# Fitting a nanobody to a cobalamin adenosyltransferase

A phenylalanine stands in a loop near the N-terminus of our target, with nanobody side chains gathered around its ring. The target is ATP–cobalamin adenosyltransferase from Geoglobus acetivorans, possibly a single domain of it. All structures and binding changes here come from computation, and none has been checked by measurement.

Target sequence: MKKANKTHLFNLELVEKDDLRIETVGSIDEANAFIGLAKTRIKDKKLRGILTDVQIMMFKAGSQCVGGDVKISEGDLKYLLDTINDLQKVVKMPDSFIILEKDEISALLSIARSIVRRAERRAVTLYRNGVVEYLLVEWLNKLSYLMYLMILAVQNGEYESIEL

Starting nanobody: QVQLQESGGGLVQAGGSLRLSCAASAALSGKAIVGWYRQAPGKERAAAAAAWYGRQIFAADSVKGRFTISRDNAKNTVYLQMNSLKPEDTAVYYCAAVDIFAKTKPYWGQGTQVTVSS

Co-folded model of the target and the binder:
């Protein structure tokens, strides 16, 4: 009974299956899979390249959460910031409430973005507990914004405005 | 259920090298972290190096830069290359796969003895 709720980390530490490290890396892996699926449907080579680079960095983030030596770097954060800046120059930003998802690609990216935001919340707690550095939290925060811009980019500014 | 069996240990002089092999009975999940673990006399078993999705993600401070994991998917075999060996590396070495998302536990074989002489 008690052992059915536990699992081992690779360092042989016995932890609860809902351990926050497992929850965080699981969320990152899940979001990464949805990004991968969306990427297979995107024809724009620049956007596909960005998503491929994001997937590689998400592997680094997952490794970091379970105590691996491979971690998010300042260069990985700079990559996101530079990409955000470039996309902001060409994306039409909405000035009203919208239904963000227009098609299957944008819906997959939106699901992945929601999961990234969940991972960010868990990473805040990991940071407070000394498990990860704040850089990871900041990277996840910027990733969620980059993904918002990616959704707008793949829709070429086509979205449904609504009044609340 | 995947069974893992270690081999390649032996006696080696300090400064020497050894390559350990870990043969798997079936293809390993890409999600599993594959680790090499060691147990010195009187010590608890501890991770020496680990890989995830075929990439090294961990090496203990005492072996960093000296031990490297590699994998031959065609042979379902994981290797530990140990260079610049020290007497402190003397231990029984084990491999295991850990899937932190599943109800699995390491299946330990007998391990392979590595003895590093002065």
């Amino acid at each position: 009974m008690k052992k059915a709720n536990k699992t081992h980390l690779f360092n042989l530490e016995l932890v609860e299956k809902d351990d926050l490290r497992i929850e965080t890396v699981g969320s990152i892996d899940e979001a990464n899979a949805f990004i991968g699926l969306a990427k297979t449907r995107i024809k724009d080579k620049k956007l596909r390249g960005i998503l491929t680079d994001v997937q590689i960095m998400m592997f680094k983030a997952g490794s970091q959460c379970v105590g691996g030596d491979v971690k998010i770097s300042e260069g990985d954060l700079k990559y996101l910031l530079d990409t955000i800046n470039d996309l902001q120059k060409v994306v039409k930003m909405p000035d009203s409430f919208i239904i963000l998802e227009k098609d299957e690609i944008s819906a997959l990216l939106s699901i992945a973005r929601s999961i990234v935001r969940r991972a960010e919340r868990r990473a805040v707690t990991l940071y407070r507990n000394g498990v990860v550095e704040y850089l990871l939290v900041e990277w996840l925060n910027k990733l969620s914004y980059l993904m918002y811009l990616m959704i707008l980019a793949v829709q070429n500014g086509e979205y449904e405005s609504i009044e609340l | 259920q995947v069974q893992l069996q270690e081999s390649g240990g032996g006696l080696v002089q300090a400064g020497g090298s050894l390559r350990l092999s870990c043969a798997a009975s079936a293809a390993l999940s890409g999600k599993a972290i594959v680790g090499w673990y060691r147990q010195a006399p009187g010590k608890e078993r501890a991770a020496a190096a680990a890989a995830w999705y075929g990439r090294q993600i961990f090496a203990a401070d005492s072996v960093k830069g000296r031990f490297t994991i590699s994998r031959d998917n065609a042979k379902n075999t994981v290797y530990l290359q140990m260079n610049s060996l020290k007497p402190e590396d003397t231990a029984v070495y084990y491999c295991a796969a850990v899937d932190i998302f599943a109800k699995t536990k390491p299946y330990w074989g007998q391990g392979t003895q590595v003895t590093v002489s002065s």

Numbering runs sequentially along each chain, not by an antibody scheme. The phenylalanine is target F10, surrounded by binder I33, Y37, A50, F58 and V98. Nearby, the binder's CDR2 lies against target helices bearing V25, D29, F59 and S63, and forms hydrogen bonds with target D69 in a loop.

Each variant is made from the best design so far, the incumbent, and compared with it. Mutations are always in the binder.

## 1. Positions 53 and 57

With Y to H at position 53 and I to S at position 57, the variant is predicted to bind more weakly. In the incumbent, Y53 hydrogen-bonds to target D29 and rests against target F59, while I57 covers target F59 and S63. The variant cannot be placed reliably, so its contacts are unknown. Serine plausibly leaves a hydrophobic patch uncovered, but either mutation could be responsible.

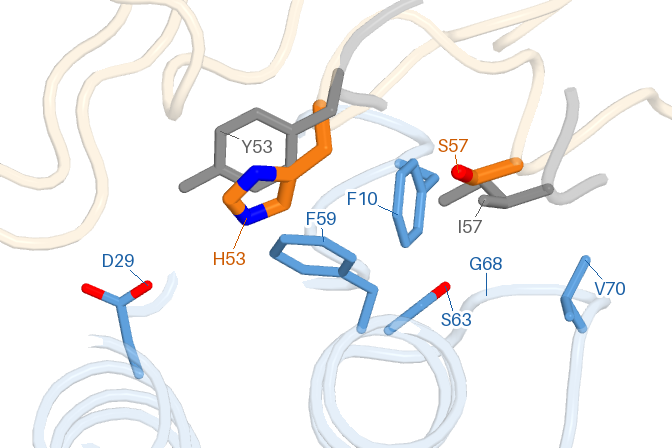
I to S at 57 and Y to H at 53 near target F10, D29, F59 and S63, with old side chains gray, new ones orange and target residues blue. Each close-up shows one of several predicted models, with close polar atoms joined by dashes; the description keeps to bonds found in a majority of the models.

## 2. Positions 53 and 57 again

Y to H at position 53 now accompanies I to L at position 57, and predicted affinity is lower. H53 keeps tyrosine's contacts. L57 retains the backbone hydrogen bond to target D69 and the contact with S63, but exchanges target F59 for F10 and G68. The binder moves, and its Y37, R45 and W52 each give up a contact. Leucine and isoleucine branch differently, so shape may matter here, although histidine may share the cost.

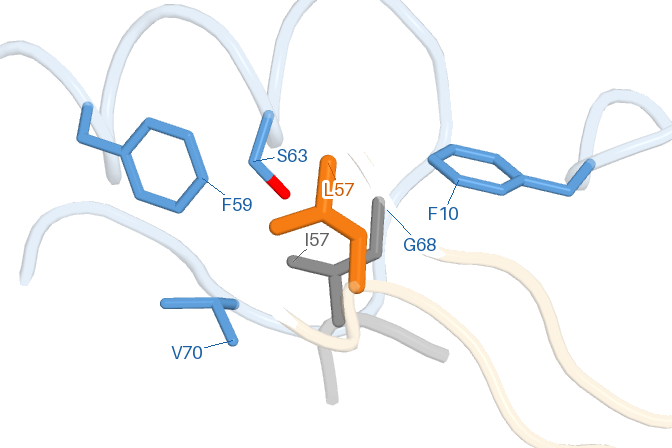
I to L at 57, with target F10, F59, S63, G68 and V70.

## 3. Positions 33 and 52

Changing I to V at position 33 and W to F at position 52 gives a much poorer predicted binder. Originally I33 touches target F10, and W52 spans target V25, F59, G62 and S63. No dependable arrangement emerges for the variant. Glycine leaves room on a helix for a broad ring, and the smaller replacements probably underfill their respective spaces.

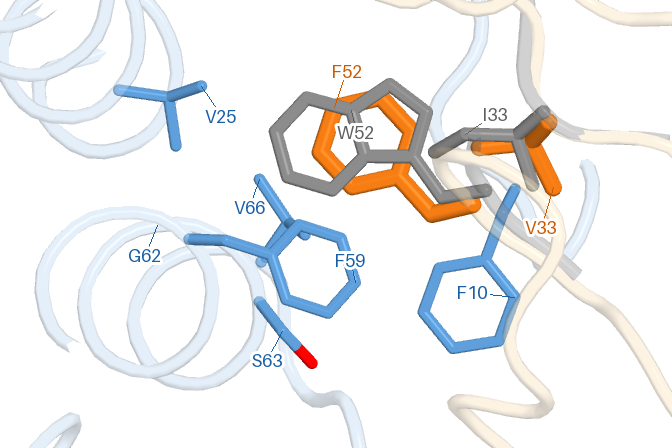
W to F at 52 and I to V at 33, with target F10, V25, F59, G62 and S63.

## 4. Positions 98 and 102

After V to L at position 98 and A to Y at position 102, predicted binding is essentially unchanged. L98 keeps valine's contact with target F10 and also reaches H8, while binder I100 loses target L9. Neither residue at 102 engages the target consistently. The gain and loss may cancel, and the starting design remains the incumbent.

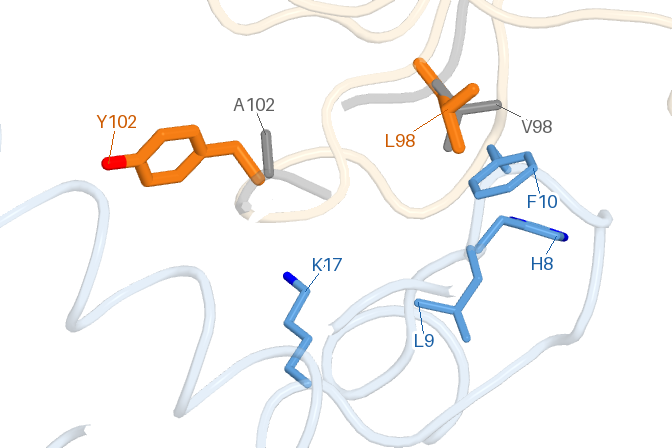
V to L at 98 and A to Y at 102, with target H8, L9, F10 and K17.

## 5. Positions 53 and 55

This variant carries Y to K at position 53 and R to I at position 55, and it is predicted to bind more tightly. The hydrogen bond from 53 to target D29 becomes a salt bridge, and both positions still touch target F59, though binder I100 loses target L9. Lysine offers a charged tip for the aspartate and a hydrocarbon stem for the ring, while isoleucine gives that ring a wholly nonpolar neighbor. Either may help, and both are carried forward.

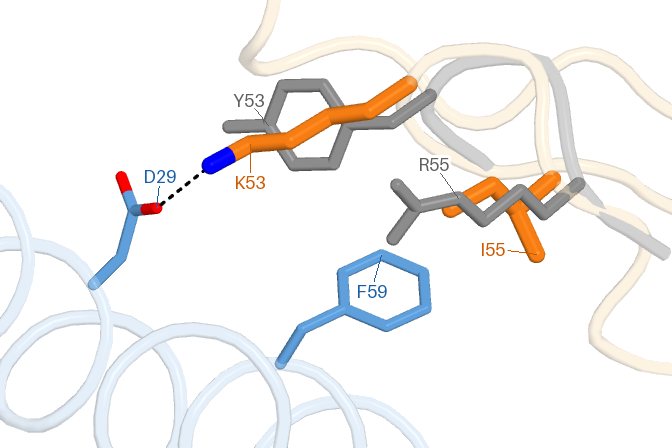
Y to K at 53 and R to I at 55, with target D29 and F59.

## 6. Positions 57 and 58

When I to L at position 57 joins F to I at position 58, the modelled interface deteriorates sharply. In the incumbent, I57 lies against target F59 and S63, and binder F58 meets target F10. The variant's placement is too uncertain to read. Since L57 still allowed a defined complex in variant 2, suspicion leans toward the loss of the aromatic ring at 58.

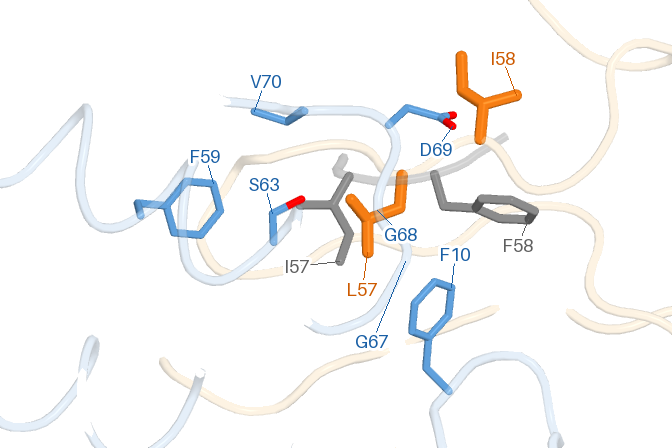
I to L at 57 and F to I at 58, laid onto the earlier design's pose, with target F10, F59, S63 and D69.

## 7. Positions 30 and 101

With G to D at position 30 and F to L at position 101, predicted affinity is higher. Position 30 has no persistent target contact before or after. F101 sat against target G26, whereas L101 only grazes target I22 and G26. The contacts do not explain the gain. Both mutations enter the new incumbent.

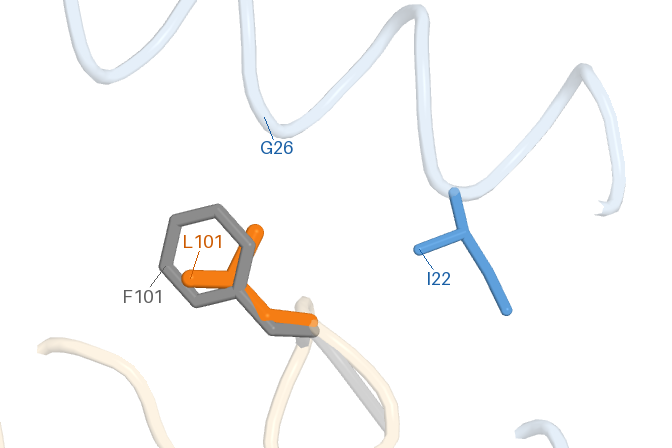
F to L at 101, with target I22 and G26.

## 8. Positions 55 and 98

I to N at position 55, together with V to L at position 98, makes predicted binding far weaker. The replaced I55 and V98 touched target F59 and F10 respectively, and the variant finds no convincing placement. L98 appeared tolerable in variant 4, so the likelier problem is asparagine, a short polar side chain set against an aromatic surface.

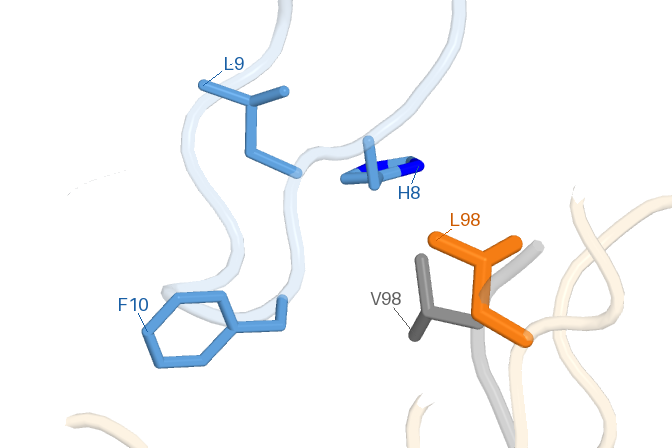
V to L at 98, laid onto the earlier design's pose, with target H8, L9 and F10.

## 9. Positions 55 and 103

The mutations are I to R at position 55 and K to R at position 103, and the result is a poorer predicted binder. R55 still touches target F59. Where K103 had no lasting contact, R103 forms a salt bridge with target D19 and touches I22. However, binder R45, I57 and V98 lose target L12, V70 and F10 respectively. A new salt bridge at the edge apparently need not compensate for lost hydrophobic contacts.

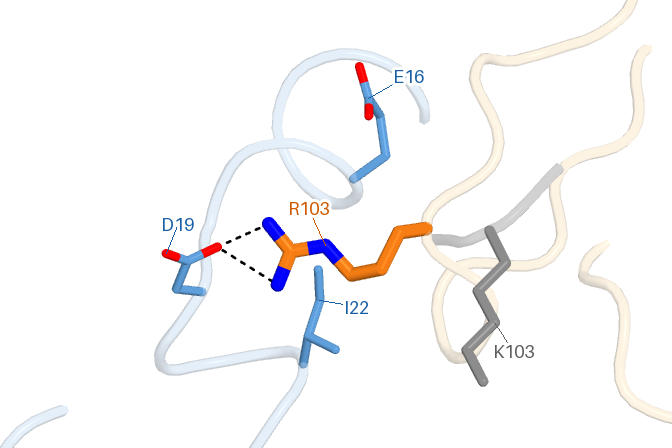
K to R at 103, with target E16, D19 and I22.

## 10. Positions 57 and 58 again

Substituting I to Y at position 57 and F to W at position 58 lowers predicted affinity greatly. The incumbent's I57 fits among target F59, S63 and V70, and its F58 adjoins target F10. The variant yields no trustworthy complex. Both replacements are bulkier, so crowding is a reasonable guess, perhaps disturbing the nearby backbone bonds to target D69.

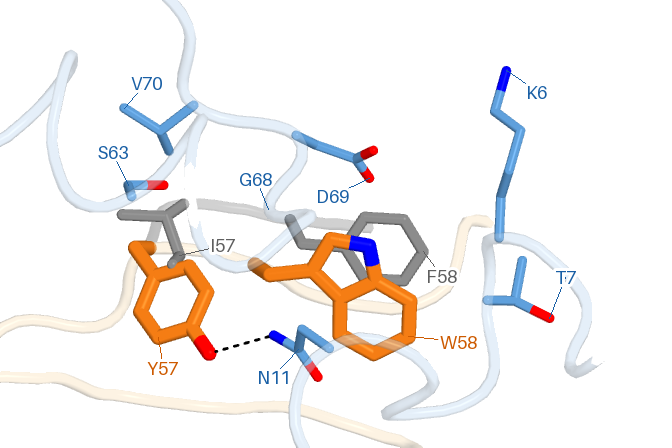
I to Y at 57 and F to W at 58, with target residues including S63, G68, D69 and V70.

## 11. Positions 33 and 58

Here I to L at position 33 is paired with F to R at position 58, and the variant is predicted to bind much more weakly. L33 leaves target F10 for L12. R58 still touches F10, and adds contact with target D69 and a hydrogen bond to the target's G67 backbone. The binder settles differently, its K103 gaining a salt bridge to target E23 while its A50 loses F10. The new polar contacts seem a poor exchange for the hydrophobic enclosure of that ring.

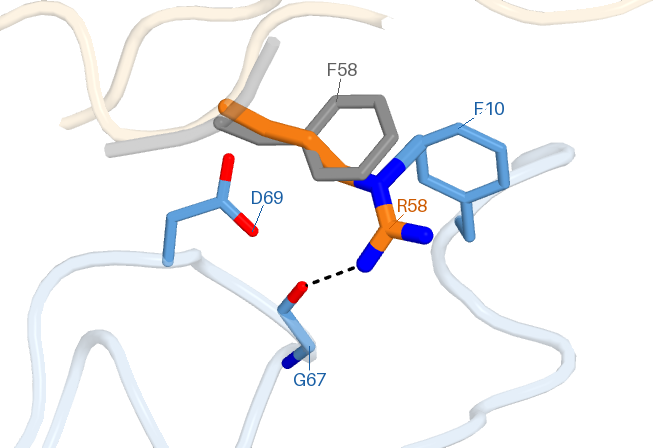
F to R at 58, with target F10, G67 and D69.

## 12. Positions 58 and 98

With F to Y at position 58 and V to F at position 98, the modelled interface improves. Y58 preserves the aromatic contact with target F10. Whereas V98 had no steady partner beyond F10, F98 spreads across target H8, L9, F10 and L12, although binder P106 loses H8. This broader coverage is the likelier source of the gain, but it is not isolated. The variant becomes the incumbent.

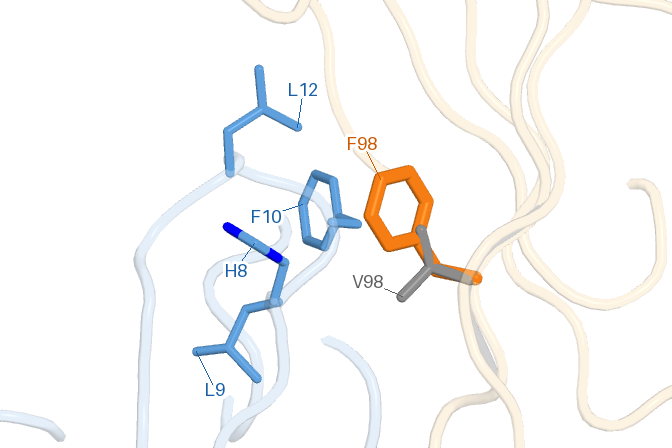
V to F at 98, with target H8, L9, F10 and L12.

## 13. Positions 53 and 98

K to F at position 53 and F to L at position 98 produce far weaker predicted binding. F53 stays against target F59 but cannot form the salt bridge with target D29. L98 holds target F10 while relinquishing H8, L9 and L12. Both losses plausibly contribute, and a new salt bridge from binder K103 to target E23 does not offset them.

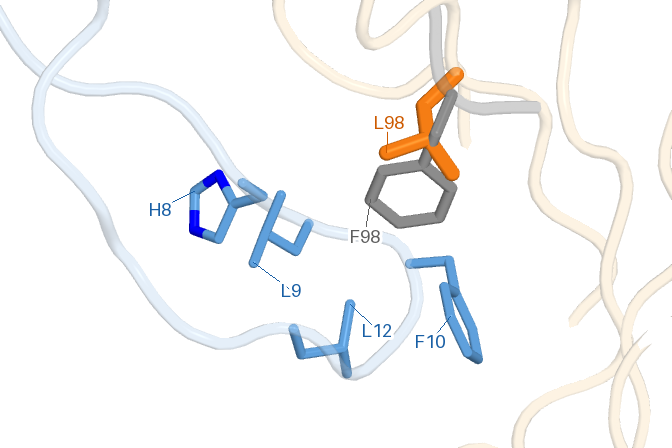
F to L at 98, with target H8, L9, F10 and L12.

## 14. Positions 98 and 101

Reverting F to V at position 98 and L to F at position 101 lowers predicted affinity. V98 touches target L9 and F10 but misses H8 and L12, while F101 returns to target G26. The result fits a preference for a large ring at 98, though the change at 101 may also matter.

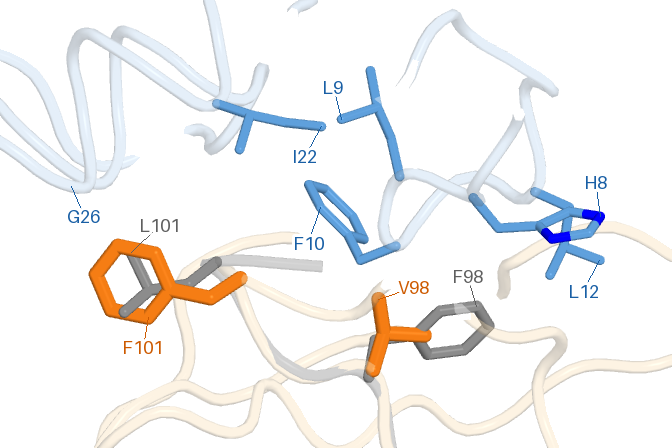
F to V at 98 and L to F at 101, with target H8, L9, F10, L12, I22 and G26.

## 15. Positions 57 and 98

Given I to A at position 57 and F to A at position 98, the modelled interface deteriorates severely. A57 keeps the backbone bond to target D69 and touches F10, but loses target F59, S63 and V70. A98 merely brushes target L12. Methyl groups probably leave both surfaces poorly covered, despite a new salt bridge between binder K103 and target D19.

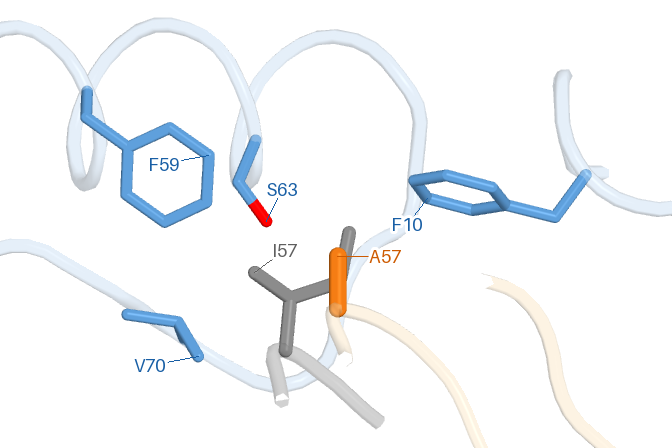
I to A at 57, with target F10, F59, S63 and V70.

## The resulting design

Variant 12 is the best overall, with a confidently modelled interface and predicted binding far stronger than at the start. It carries D30, K53, I55, Y58, F98 and L101.

Final nanobody: QVQLQESGGGLVQAGGSLRLSCAASAALSDKAIVGWYRQAPGKERAAAAAAWKGIQIYAADSVKGRFTISRDNAKNTVYLQMNSLKPEDTAVYYCAAFDILAKTKPYWGQGTQVTVSS

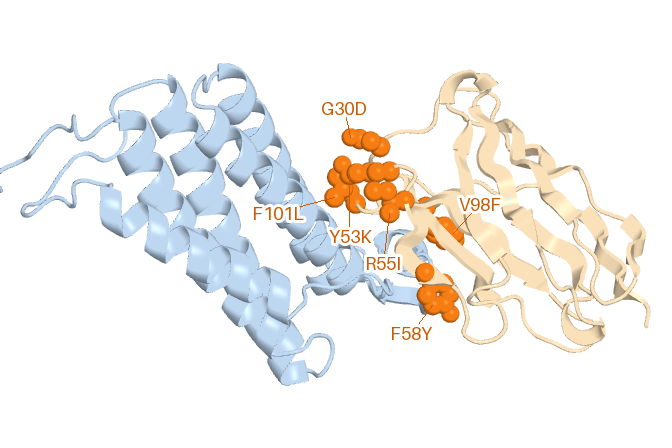
The whole final complex, with the target pale blue, the binder pale orange and side chains that differ from the start as orange spheres.

## What the predictions favor

Because mutations came in pairs, individual preferences remain inferences. Above all, the predictions favor a hydrophobic enclosure for target F10: isoleucine at binder position 33, phenylalanine or tyrosine at 58, and phenylalanine at 98, which also covers target H8, L9 and L12. Binder Y37 and A50 complete the enclosure, and R45 and W108 flank target L12.

On the target's helices, they favor binder W52 over G62 and its neighbors, with binder I55 and I57 against F59. Target D29 suits a positive partner, supplied by binder K53 and, in the final model, K31. Target D69 is held by hydrogen bonds from binder 57 and 59 and a salt bridge from binder K64.

The predictions argue against shrinking binder 52, 57 or 98, placing a short polar residue at 55, enlarging 57 and 58 together, or trading hydrophobic coverage for peripheral salt bridges.